The starting design was an antibody Fv of 225 residues, modelled against a carboxymuconolactone decarboxylase family protein from Solirubrobacter, possibly one domain of it. Residues are numbered sequentially along each chain rather than by an antibody convention.

Target: MNEQLFERGIEIREKMWGPAGARDKVEAATPFSRPLEDLVTVYCFGETWGREQELSHDIRSMLTIGMLIALGRSHEIRVHVQGALANGVTIEQIREVLLHSAIYCGIPAAVDAFRNAEAVLTELGEL

Starting design: VH: EVQLQQSGTVLARPGTSVKMSCKASGYTFTDYFMHWVKQRPGQGLEWIGSIFPANGQTNYKQKFKGKAKLTAVTSASTAYMEVNSLTNEDSAVYYCTRFSSSAKKSYWGQGTLVTVSA VL: DIQMTQTTSSLSASLGDRVTIGCRASQDVSFILNWYQQKPDGAVRLLIYYASKLASGVPSRFSGSGSGTHFSLTISNLEQEDIGTYFCHQRYTLPHTFGSGTKLEIK

Predicted starting complex, target first:
């Protein structure tokens, strides 16, 4: 496992979700789950999200939310709405991503996305 | 300054239970797993399990499942461990510890000595 | 469970010596291996994290090396305060496991 990319991935995860969503979570991995945690930390965050000079994290967050809406991943939508706030995405920008998804993902997907986004934003005290 | 203050020495009889505490200060208690470690006299360190105080998620080493119970009270920033059905093999020092999210430092309680005797 | 083996249970060395303590994992733990010192009074402190990185406030005479399954801790220029027991510890997977310890004494 590449140590430099691992640490970069941990830094990005900690920025987005705090310590509990970063190193502590990775080190609580079971033998079954550890390979996925390594892939997510090193490849997803260290390598791909680490290319912020090419596409900044706020834009990556909005893109990621749009893809998760299209896939119908309700839990991951909630996770990435929280991460988007940490990356400087505004509530207004999040709403625009969700509205845009109604056109390209369909009304039922957008309704689910609004429900999940409103729930997590309310839990965080942002609404 | 991060501190983990553990409860005092316990003298217990076989077959009883003991509940020990670990009070945390100097950091956001709900942001980190709390780990528990056992050390029998003259022996090495053994990981018991961990708890995430924000949601109560626990992990246990298999031999301690049903033997140890980890809980946390977030309003008091305190983690607890209860060890049931005590035997002489439970006589040990028990540590609570927080593994740093930065990995550069670990914080250990001073240990709770439990002595089980007839 | 990943077993951590420290084949040397005790060492005796002189002030100023260089000592090396070994640790072997039964399975690959990448670089996710720590070294701890336990003082005679029972106090535990982190010396090395992630196989080779120096923990906060630890003197540079401590160093670590290795990856995968073979690891070592080196203490250069041994000092009186280095008396204690040294444990390796893997945090790669649950359950986290410690080596059995290597007790260091100054003769």
């Amino acid at each position: 496992m590449n140590e430099q990319l691992f640490e970069r991935g941990i830094e990005i995860r900690e920025k987005m979700w705090g310590p509990a969503g970063a190193r502590d979570k990775v080190e609580a991995a079971t033998p079954f789950s550890r390979p996925l945690e390594d892939l997510v930390t090193v490849y997803c965050f260290g390598e791909t999200w680490g290319r912020e000079q090419e596409l900044s994290h706020d834009i990556r967050s909005m893109l990621t939310i749009g893809m998760l809406i299209a896939l119908g991943r309700s839990h991951e939508i909630r996770v990435h709405v929280q991460g988007a706030l940490a990356n400087g995405v505004t509530i207004e920008q999040i709403r625009e991503v969700l509205l845009h998804s109604a056109i390209y993902c369909g009304i039922p997907a957008a309704v689910d996305a609004f429900r999940n986004a409103e729930a997590v934003l309310t839990e965080l005290g942002e609404l | 300054e991060v501190q983990l203050q553990q409860s005092g020495t316990v003298l217990a009889r076989p077959g009883t239970s003991v509940k020990m505490s670990c009070k945390a200060s100097g950091y956001t208690f709900t942001d980190y797993f709390m780990h528990w470690v056992k050390q029998r006299p003259g022996q090495g360190l053994e990981w018991i399990g961990s708890i995430f105080p924000a949601n109560g998620q626990t992990n246990y080493k298999q031999k301690f499942k049903g033997k140890a119970k980890l809980t946390a009270v977030t309003s008091a920033s305190t983690a607890y461990m209860e060890v049931n059905s005590l035997t002489n093999e439970d006589s040990a020092v028990y540590y609570c510890t927080r593994f740093s999210s930065s990995a550069k430092k670990s914080y250990w309680g001073q240990g709770t000595l439990v002595t089980v005797s007839a | 469970d990943i077993q951590m083996t420290q084949t040397t249970s005790s060492l005796s060395a002189s002030l100023g010596d260089r000592v090396t303590i070994g640790c072997r994992a039964s399975q690959d733990v990448s670089f996710i291996l720590n070294w701890y010192q336990q003082k005679p009074d029972g106090a535990v402190r982190l010396l090395i994290y992630y196989a080779s990185k120096l923990a906060s406030g630890v003197p540079s005479r401590f160093s670590g090396s290795g990856s995968g399954t073979h690891f070592s801790l080196t203490i250069s220029n041994l000092e009186q305060e280095d008396i204690g027991t040294y444990f390796c510890h893997q945090r790669y997977t649950l359950p986290h496991t410690f080596g059995s310890g290597t007790k260091l004494e100054i003769k």

Every structure and effect described here was computed, and none rests on a binding measurement. The heavy chain lay along a helical stretch of the target running from P19 to A28. The light chain's CDR-L1 and CDR-L2 covered the target's N-terminus, around M1, E3 and F6, while CDR-L3 extended from target E27, across the loop of A29 to P31, to helical R34 and D38. Each mutant was built on the best design up to that point, the incumbent, and compared with it.

The first mutation was light-chain Y92->E in CDR-L3. The tyrosine had rested against target R34, hydrogen-bonded to it through the backbone, and formed a further hydrogen bond with target D38. The mutant ranked far worse, and no reliable pose was found for it. Glutamate might seem a natural partner for R34, but it probably forfeited the ring's packing while bringing a negative charge near D38.

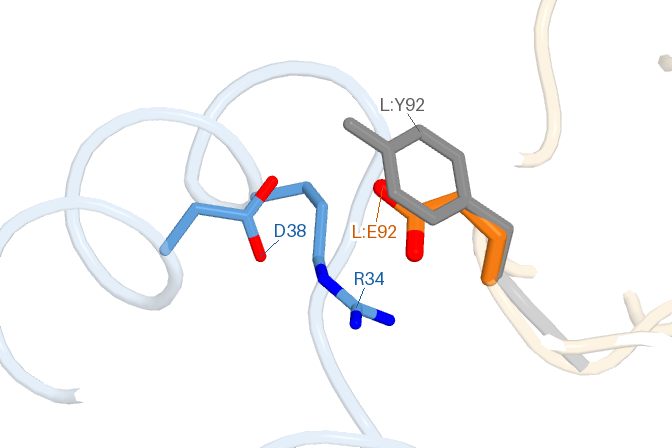
Light-chain Y92->E is overlaid on the earlier pose beside target R34 and D38, with the old side chain gray, the new one orange and target residues blue. In every panel, a dashed line is a polar contact in that particular model; the discussion ignores those that don't recur across predictions.

Light-chain Y50->I and T93->Y were then made together. Y50, in CDR-L2, had packed against target F6 and hydrogen-bonded to R23 and E27; T93, in CDR-L3, had lain over target T30, P31 and R34. The pair was predicted to be advantageous and became the incumbent. I50 settled against target E3 and E7, and Y93 kept the threonine's partners, although light-chain K53 lost its salt bridge to target E3. An aromatic ring may cover the proline-containing loop more fully, but neither mutation could be credited alone.

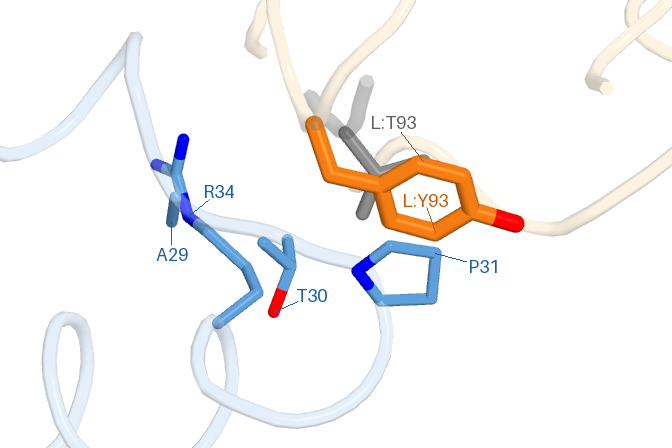
Light-chain T93->Y is shown with target A29, T30, P31 and R34.

The next mutant combined light-chain F31->S and R91->N. F31, in CDR-L1, had covered target M1, N2, E3 and F6, while R91, in CDR-L3, had formed a salt bridge with target E27 and a backbone hydrogen bond to R34. It scored far below the incumbent and could not be placed with confidence. A broad nonpolar surface and a complementary charge had been removed at once, and either loss might have been responsible.

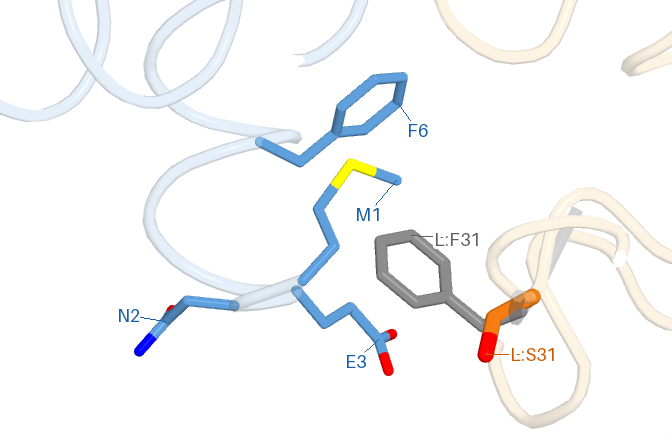
Light-chain F31->S is overlaid on the earlier pose with target M1, N2, E3 and F6.

Light-chain I32->F altered a CDR-L1 residue that sat against target M1 and F6. This was predicted to be strongly deleterious. The phenylalanine reached the same residues, but heavy-chain F99 and S101 both lost contact with target R23. The larger ring may have fitted poorly and shifted the Fv enough to disturb CDR-H3.

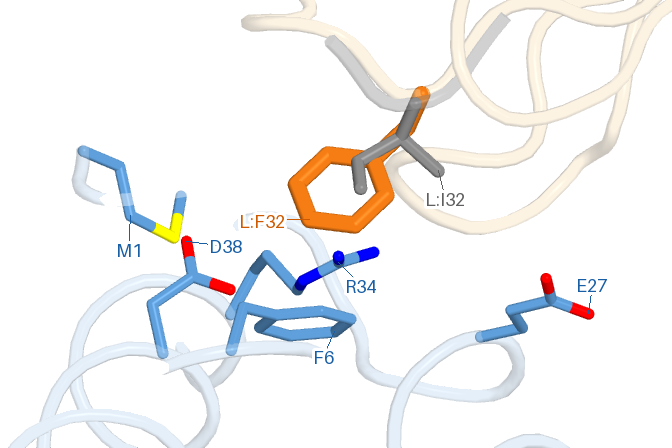
Light-chain I32->F appears among target M1, F6, E27, R34 and D38.

Light-chain F31->V was paired with H96->N, replacing the ring over the target's N-terminus and a CDR-L3 histidine that packed against target E27 and hydrogen-bonded to its backbone. The combination ranked far worse, with no dependable pose. Valine is nonpolar but may be too short to span the patch that phenylalanine covered, though its effect could not be separated from that of the asparagine.

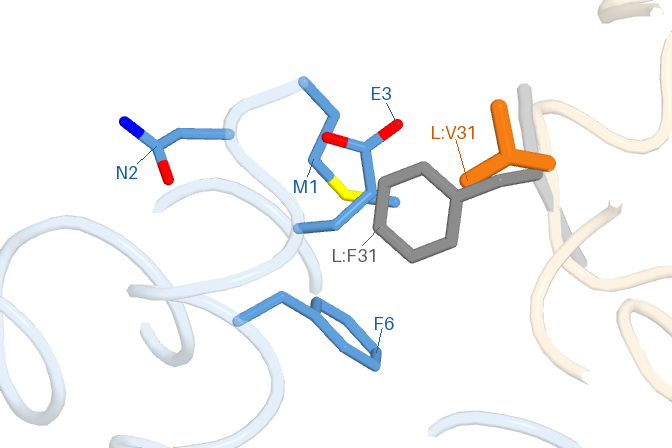
Light-chain F31->V is drawn with target M1, N2, E3 and F6.

Light-chain Y92->L returned to the tyrosine that lay against target R34 and D38 and hydrogen-bonded to both. The mutation was predicted to be severely damaging, and the position of the Fv became uncertain. As an uncharged replacement had fared like glutamate, repulsion was unlikely to be the whole explanation. Both lacked the flat ring and the hydroxyl suited to this charged pair.

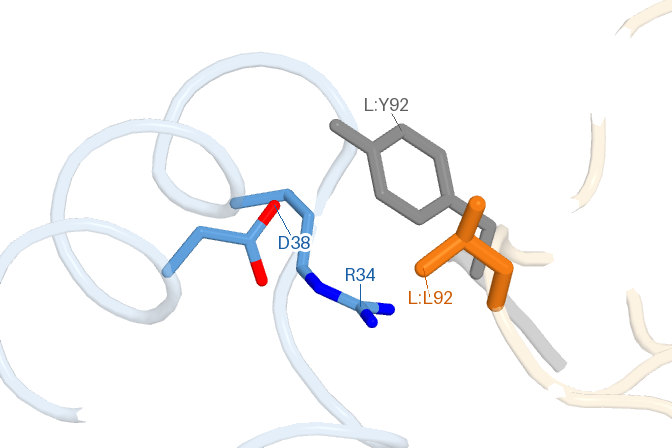
Light-chain Y92->L is shown next to target R34 and D38.

Further along CDR-L3, light-chain L94->N replaced a leucine that packed against target A28 and shared a backbone hydrogen bond with A29. The mutant scored far below the incumbent. Asparagine still touched A28, but the backbone bond disappeared, as did the contact of light-chain Y93 with target T30. A polar amide is a poor match for an alanine methyl group, and looser packing there may have unseated this part of the loop.

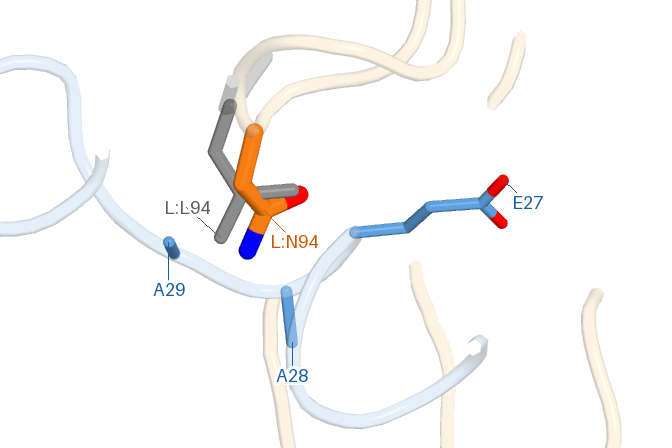
Light-chain L94->N is shown with target E27, A28 and A29.

In CDR-H1, heavy-chain F33->N changed a residue that lay against target D24 and held it by a backbone hydrogen bond. The predicted effect was highly deleterious, and no trustworthy pose emerged. Although asparagine can hydrogen-bond to aspartate, the ring's bulk against the helix seems to have mattered more than added polarity.

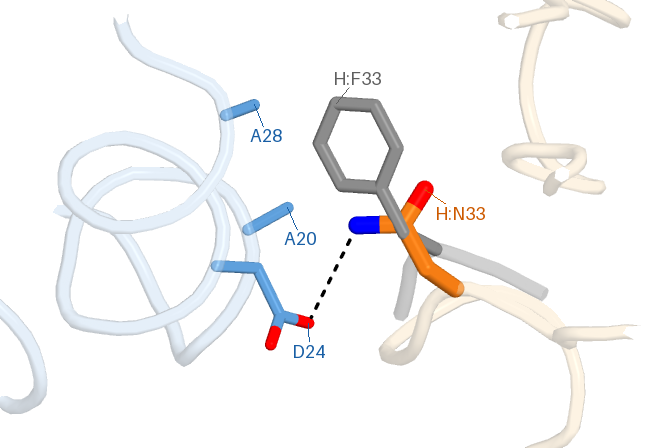
Heavy-chain F33->N is drawn beside target A20, D24 and A28.

Light-chain F31->V was next combined with K53->T. F31 had covered the target's N-terminal patch, whereas K53, in CDR-L2, only grazed target E3 in this incumbent. The mutant ranked far worse and again lacked a reliable pose. Given how little the lysine touched, loss of the phenylalanine was the likelier cause, although F31 was never mutated alone.

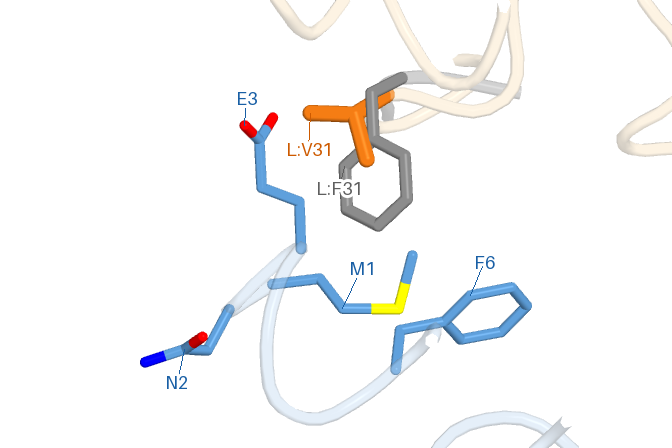
Light-chain F31->V is seen against target M1, N2, E3 and F6.

Heavy-chain F33->K and light-chain L94->K put lysines in place of the ring against target D24 and the leucine against target A28. Together they were predicted to be very damaging, leaving the Fv without a well-defined placement. Any attraction to D24 apparently did not compensate. The result agreed with the asparagine mutants in suggesting that both positions need nonpolar packing.

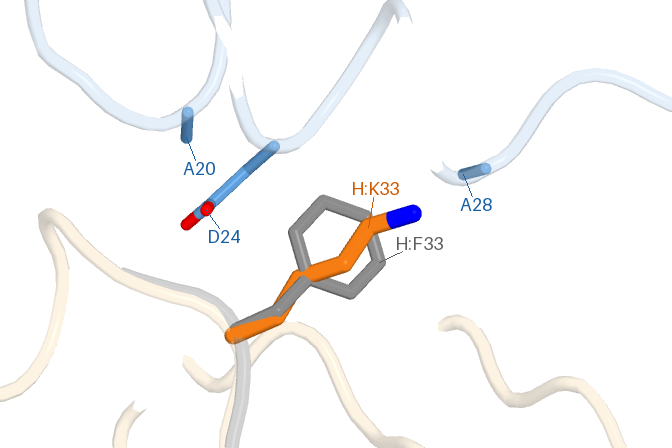
Heavy-chain F33->K is overlaid on the earlier pose near target A20, D24 and A28.

Light-chain S30->Y and I32->Y were introduced in CDR-L1, where S30 had brushed target M1 and I32 had packed against M1 and F6. This mutant scored far below the incumbent. Y30 found no stable partner, while Y32 kept the isoleucine's contacts and added a hydrogen bond to target D38. However, heavy-chain D31 and F33 lost their backbone bonds to target A20 and D24, and light-chain R91 came close to the like charge of target R23. As with phenylalanine, a ring at position 32 may have displaced the wider interface.

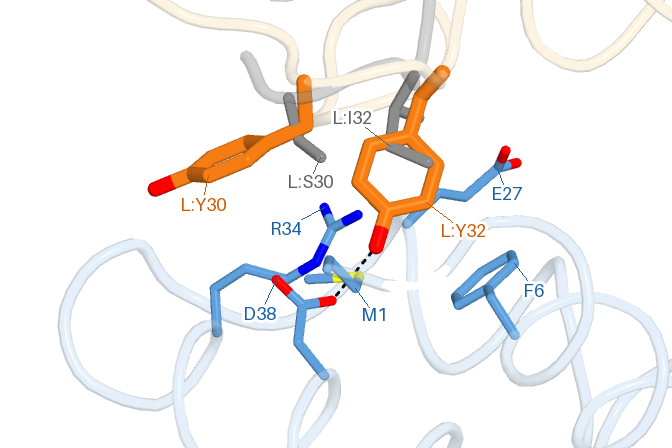
Light-chain I32->Y and S30->Y are shown with target M1, F6, E27, R34 and D38.

Light-chain Y92->F and H96->N removed the hydroxyl that bonded to target D38 and the histidine that bonded to the backbone of target E27. The pair ranked far worse. F92 retained its contacts with target R34 but lost D38, and N96 hydrogen-bonded to E27 without packing against it. Heavy-chain contacts with target R23 and D24 were also lost, despite new ones elsewhere. The tyrosine hydroxyl may therefore matter, but the histidine replacement could equally have been responsible.

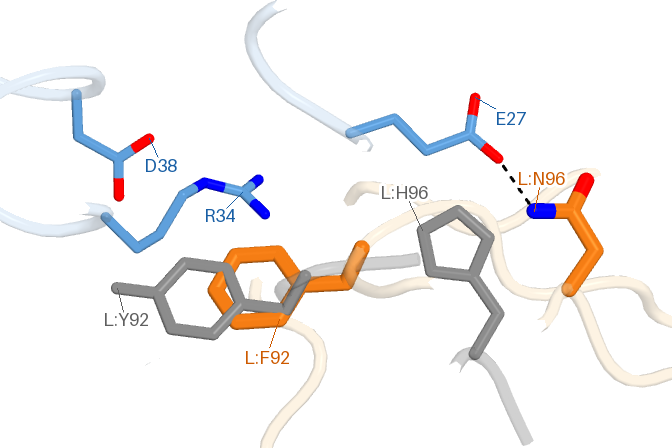
Light-chain Y92->F and H96->N are drawn with target E27, R34 and D38.

In CDR-H3, heavy-chain F99->R replaced a phenylalanine that had packed against target R23. The mutation was predicted to be beneficial and was carried forward. The arginine lay against target R23 and E27 and formed salt bridges with D24 and E27, while heavy-chain S101 gained a hydrogen bond to target E14. Pairing with the neighbouring acids evidently outweighed the proximity of the positive R23.

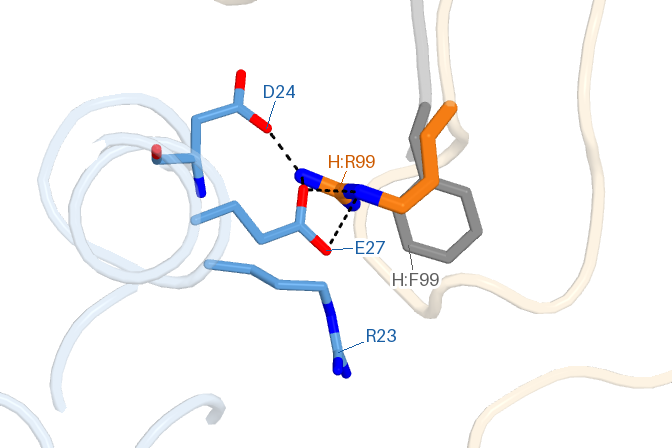
Heavy-chain F99->R is shown with target R23, D24 and E27.

Heavy-chain S102->V was then combined with light-chain K53->R. S102, in CDR-H3, had only skimmed target R23, and K53 had by now regained its salt bridge with target E3. The mutant ranked worse. V102 made marginal contact with target E14 and R23, and R53 kept the salt bridge while adding contact with E7. Heavy-chain R99 no longer packed against target E27, which may have contributed, but the contacts gave no clear explanation.

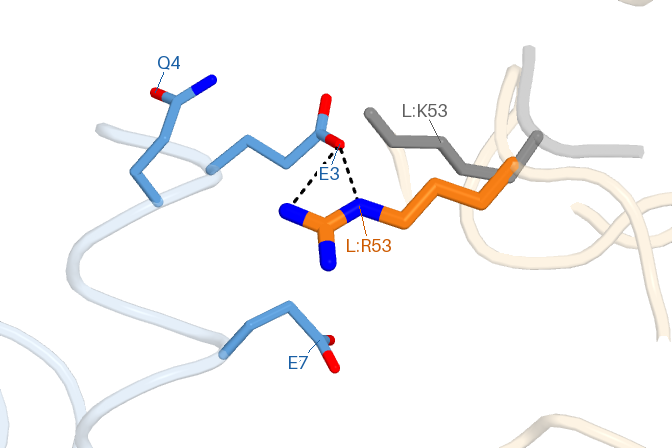
Light-chain K53->R appears beside target E3, Q4 and E7.

Heavy-chain F52->I and S102->D changed a CDR-H2 ring that rested on target A20 and the serine at the edge of target R23. The pair scored above the incumbent and replaced it. I52 made no lasting contact, but heavy-chain F33 now packed against A20, and D102 remained at the fringe of R23. A negative charge near that arginine could be favorable even without a salt bridge, although the gain could not be assigned to either mutation.

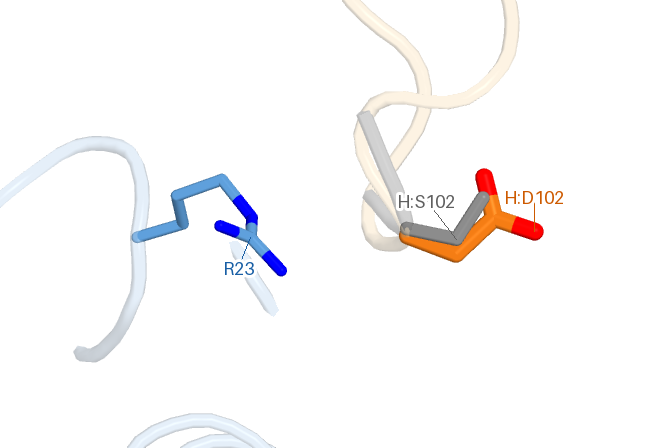
Heavy-chain S102->D is shown near target R23.

Heavy-chain D31->L altered a CDR-H1 residue whose backbone hydrogen-bonded to that of target A20. It was predicted to be essentially neutral, and the incumbent was kept. Leucine preserved the bond, as might be expected of an interaction that does not involve the side chain.

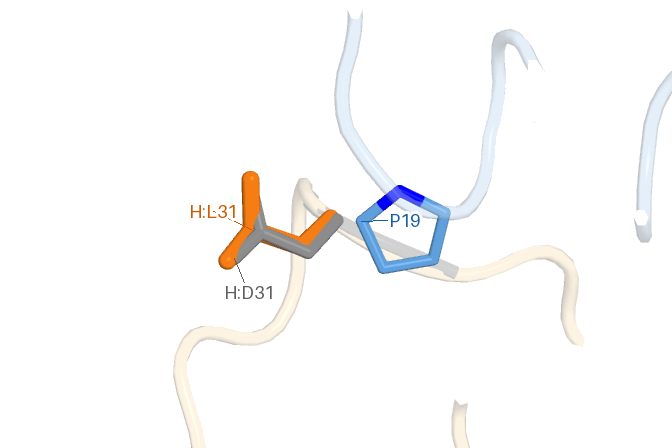
Heavy-chain D31->L is drawn next to target P19.

Heavy-chain A103->Y enlarged a CDR-H3 residue that packed against target R23. This mutant scored below the incumbent. The tyrosine kept that contact and also packed against and hydrogen-bonded to target E27, so the contacts did not explain the decline. One possibility is crowding around an acid already engaged by heavy-chain R99 and light-chain R91.

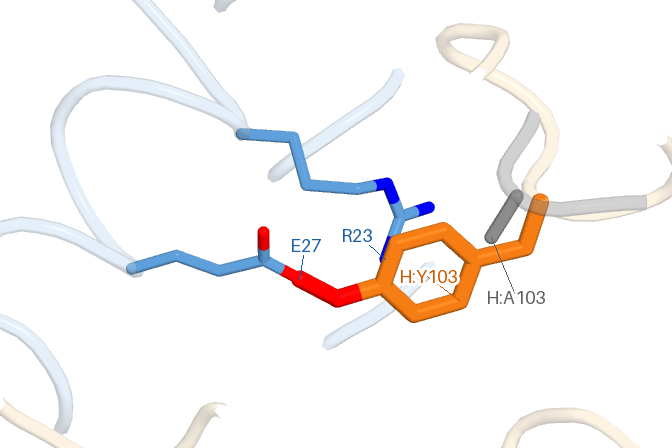
Heavy-chain A103->Y is shown with target R23 and E27.

The best design overall thus carried light-chain Y50->I and T93->Y together with heavy-chain F52->I, F99->R and S102->D. It ranked far better than the starting design, and its interface was predicted with confidence.

Final design: VH: EVQLQQSGTVLARPGTSVKMSCKASGYTFTDYFMHWVKQRPGQGLEWIGSIIPANGQTNYKQKFKGKAKLTAVTSASTAYMEVNSLTNEDSAVYYCTRRSSDAKKSYWGQGTLVTVSA VL: DIQMTQTTSSLSASLGDRVTIGCRASQDVSFILNWYQQKPDGAVRLLIYIASKLASGVPSRFSGSGSGTHFSLTISNLEQEDIGTYFCHQRYYLPHTFGSGTKLEIK

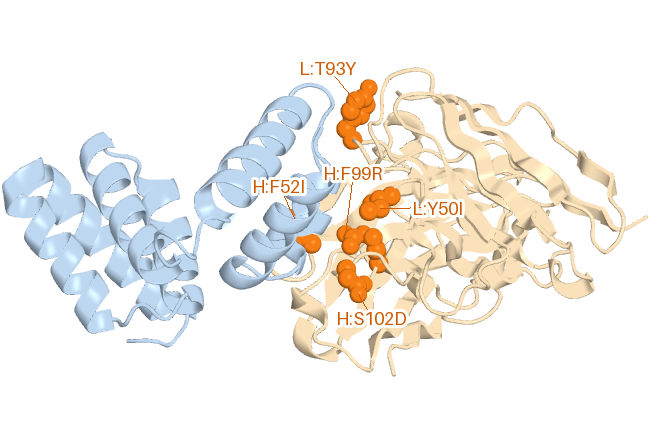
The whole final complex is shown with the target pale blue, the binder pale orange and the side chains that differ from the start as orange spheres.

Against this target, the predictions favor positive charge at its central acids, with heavy-chain R99 bridging target D24 and E27 and light-chain R91 also pairing with E27. Around these they favor close packing: an aromatic heavy-chain F33 against target A20 and D24, a nonpolar light-chain L94 against target A28, and an aliphatic light-chain I32 against target F6. Light-chain Y92 appears best kept as tyrosine, offering a ring to target R34 and a hydroxyl to D38. Light-chain F31 over the target's N-terminus and H96 at target E27 also seem worth retaining, although the evidence for them, as for R91, came only from paired mutations. The same caution applies to the gains with light-chain I50 and Y93 and with heavy-chain I52 and D102. Heavy-chain position 31, which uses its backbone, accepted a very different side chain.

The predictions disfavor shrinking light-chain F31, replacing heavy-chain F33 or light-chain L94 with polar or charged residues, and placing rings at light-chain 32 or heavy-chain 103. Additional contacts did not in themselves make a better design, and the favored mutants were those that complemented the target's surface while preserving its backbone hydrogen bonds to CDR-H1 and the binder's hold on the loop from target A29 to P31.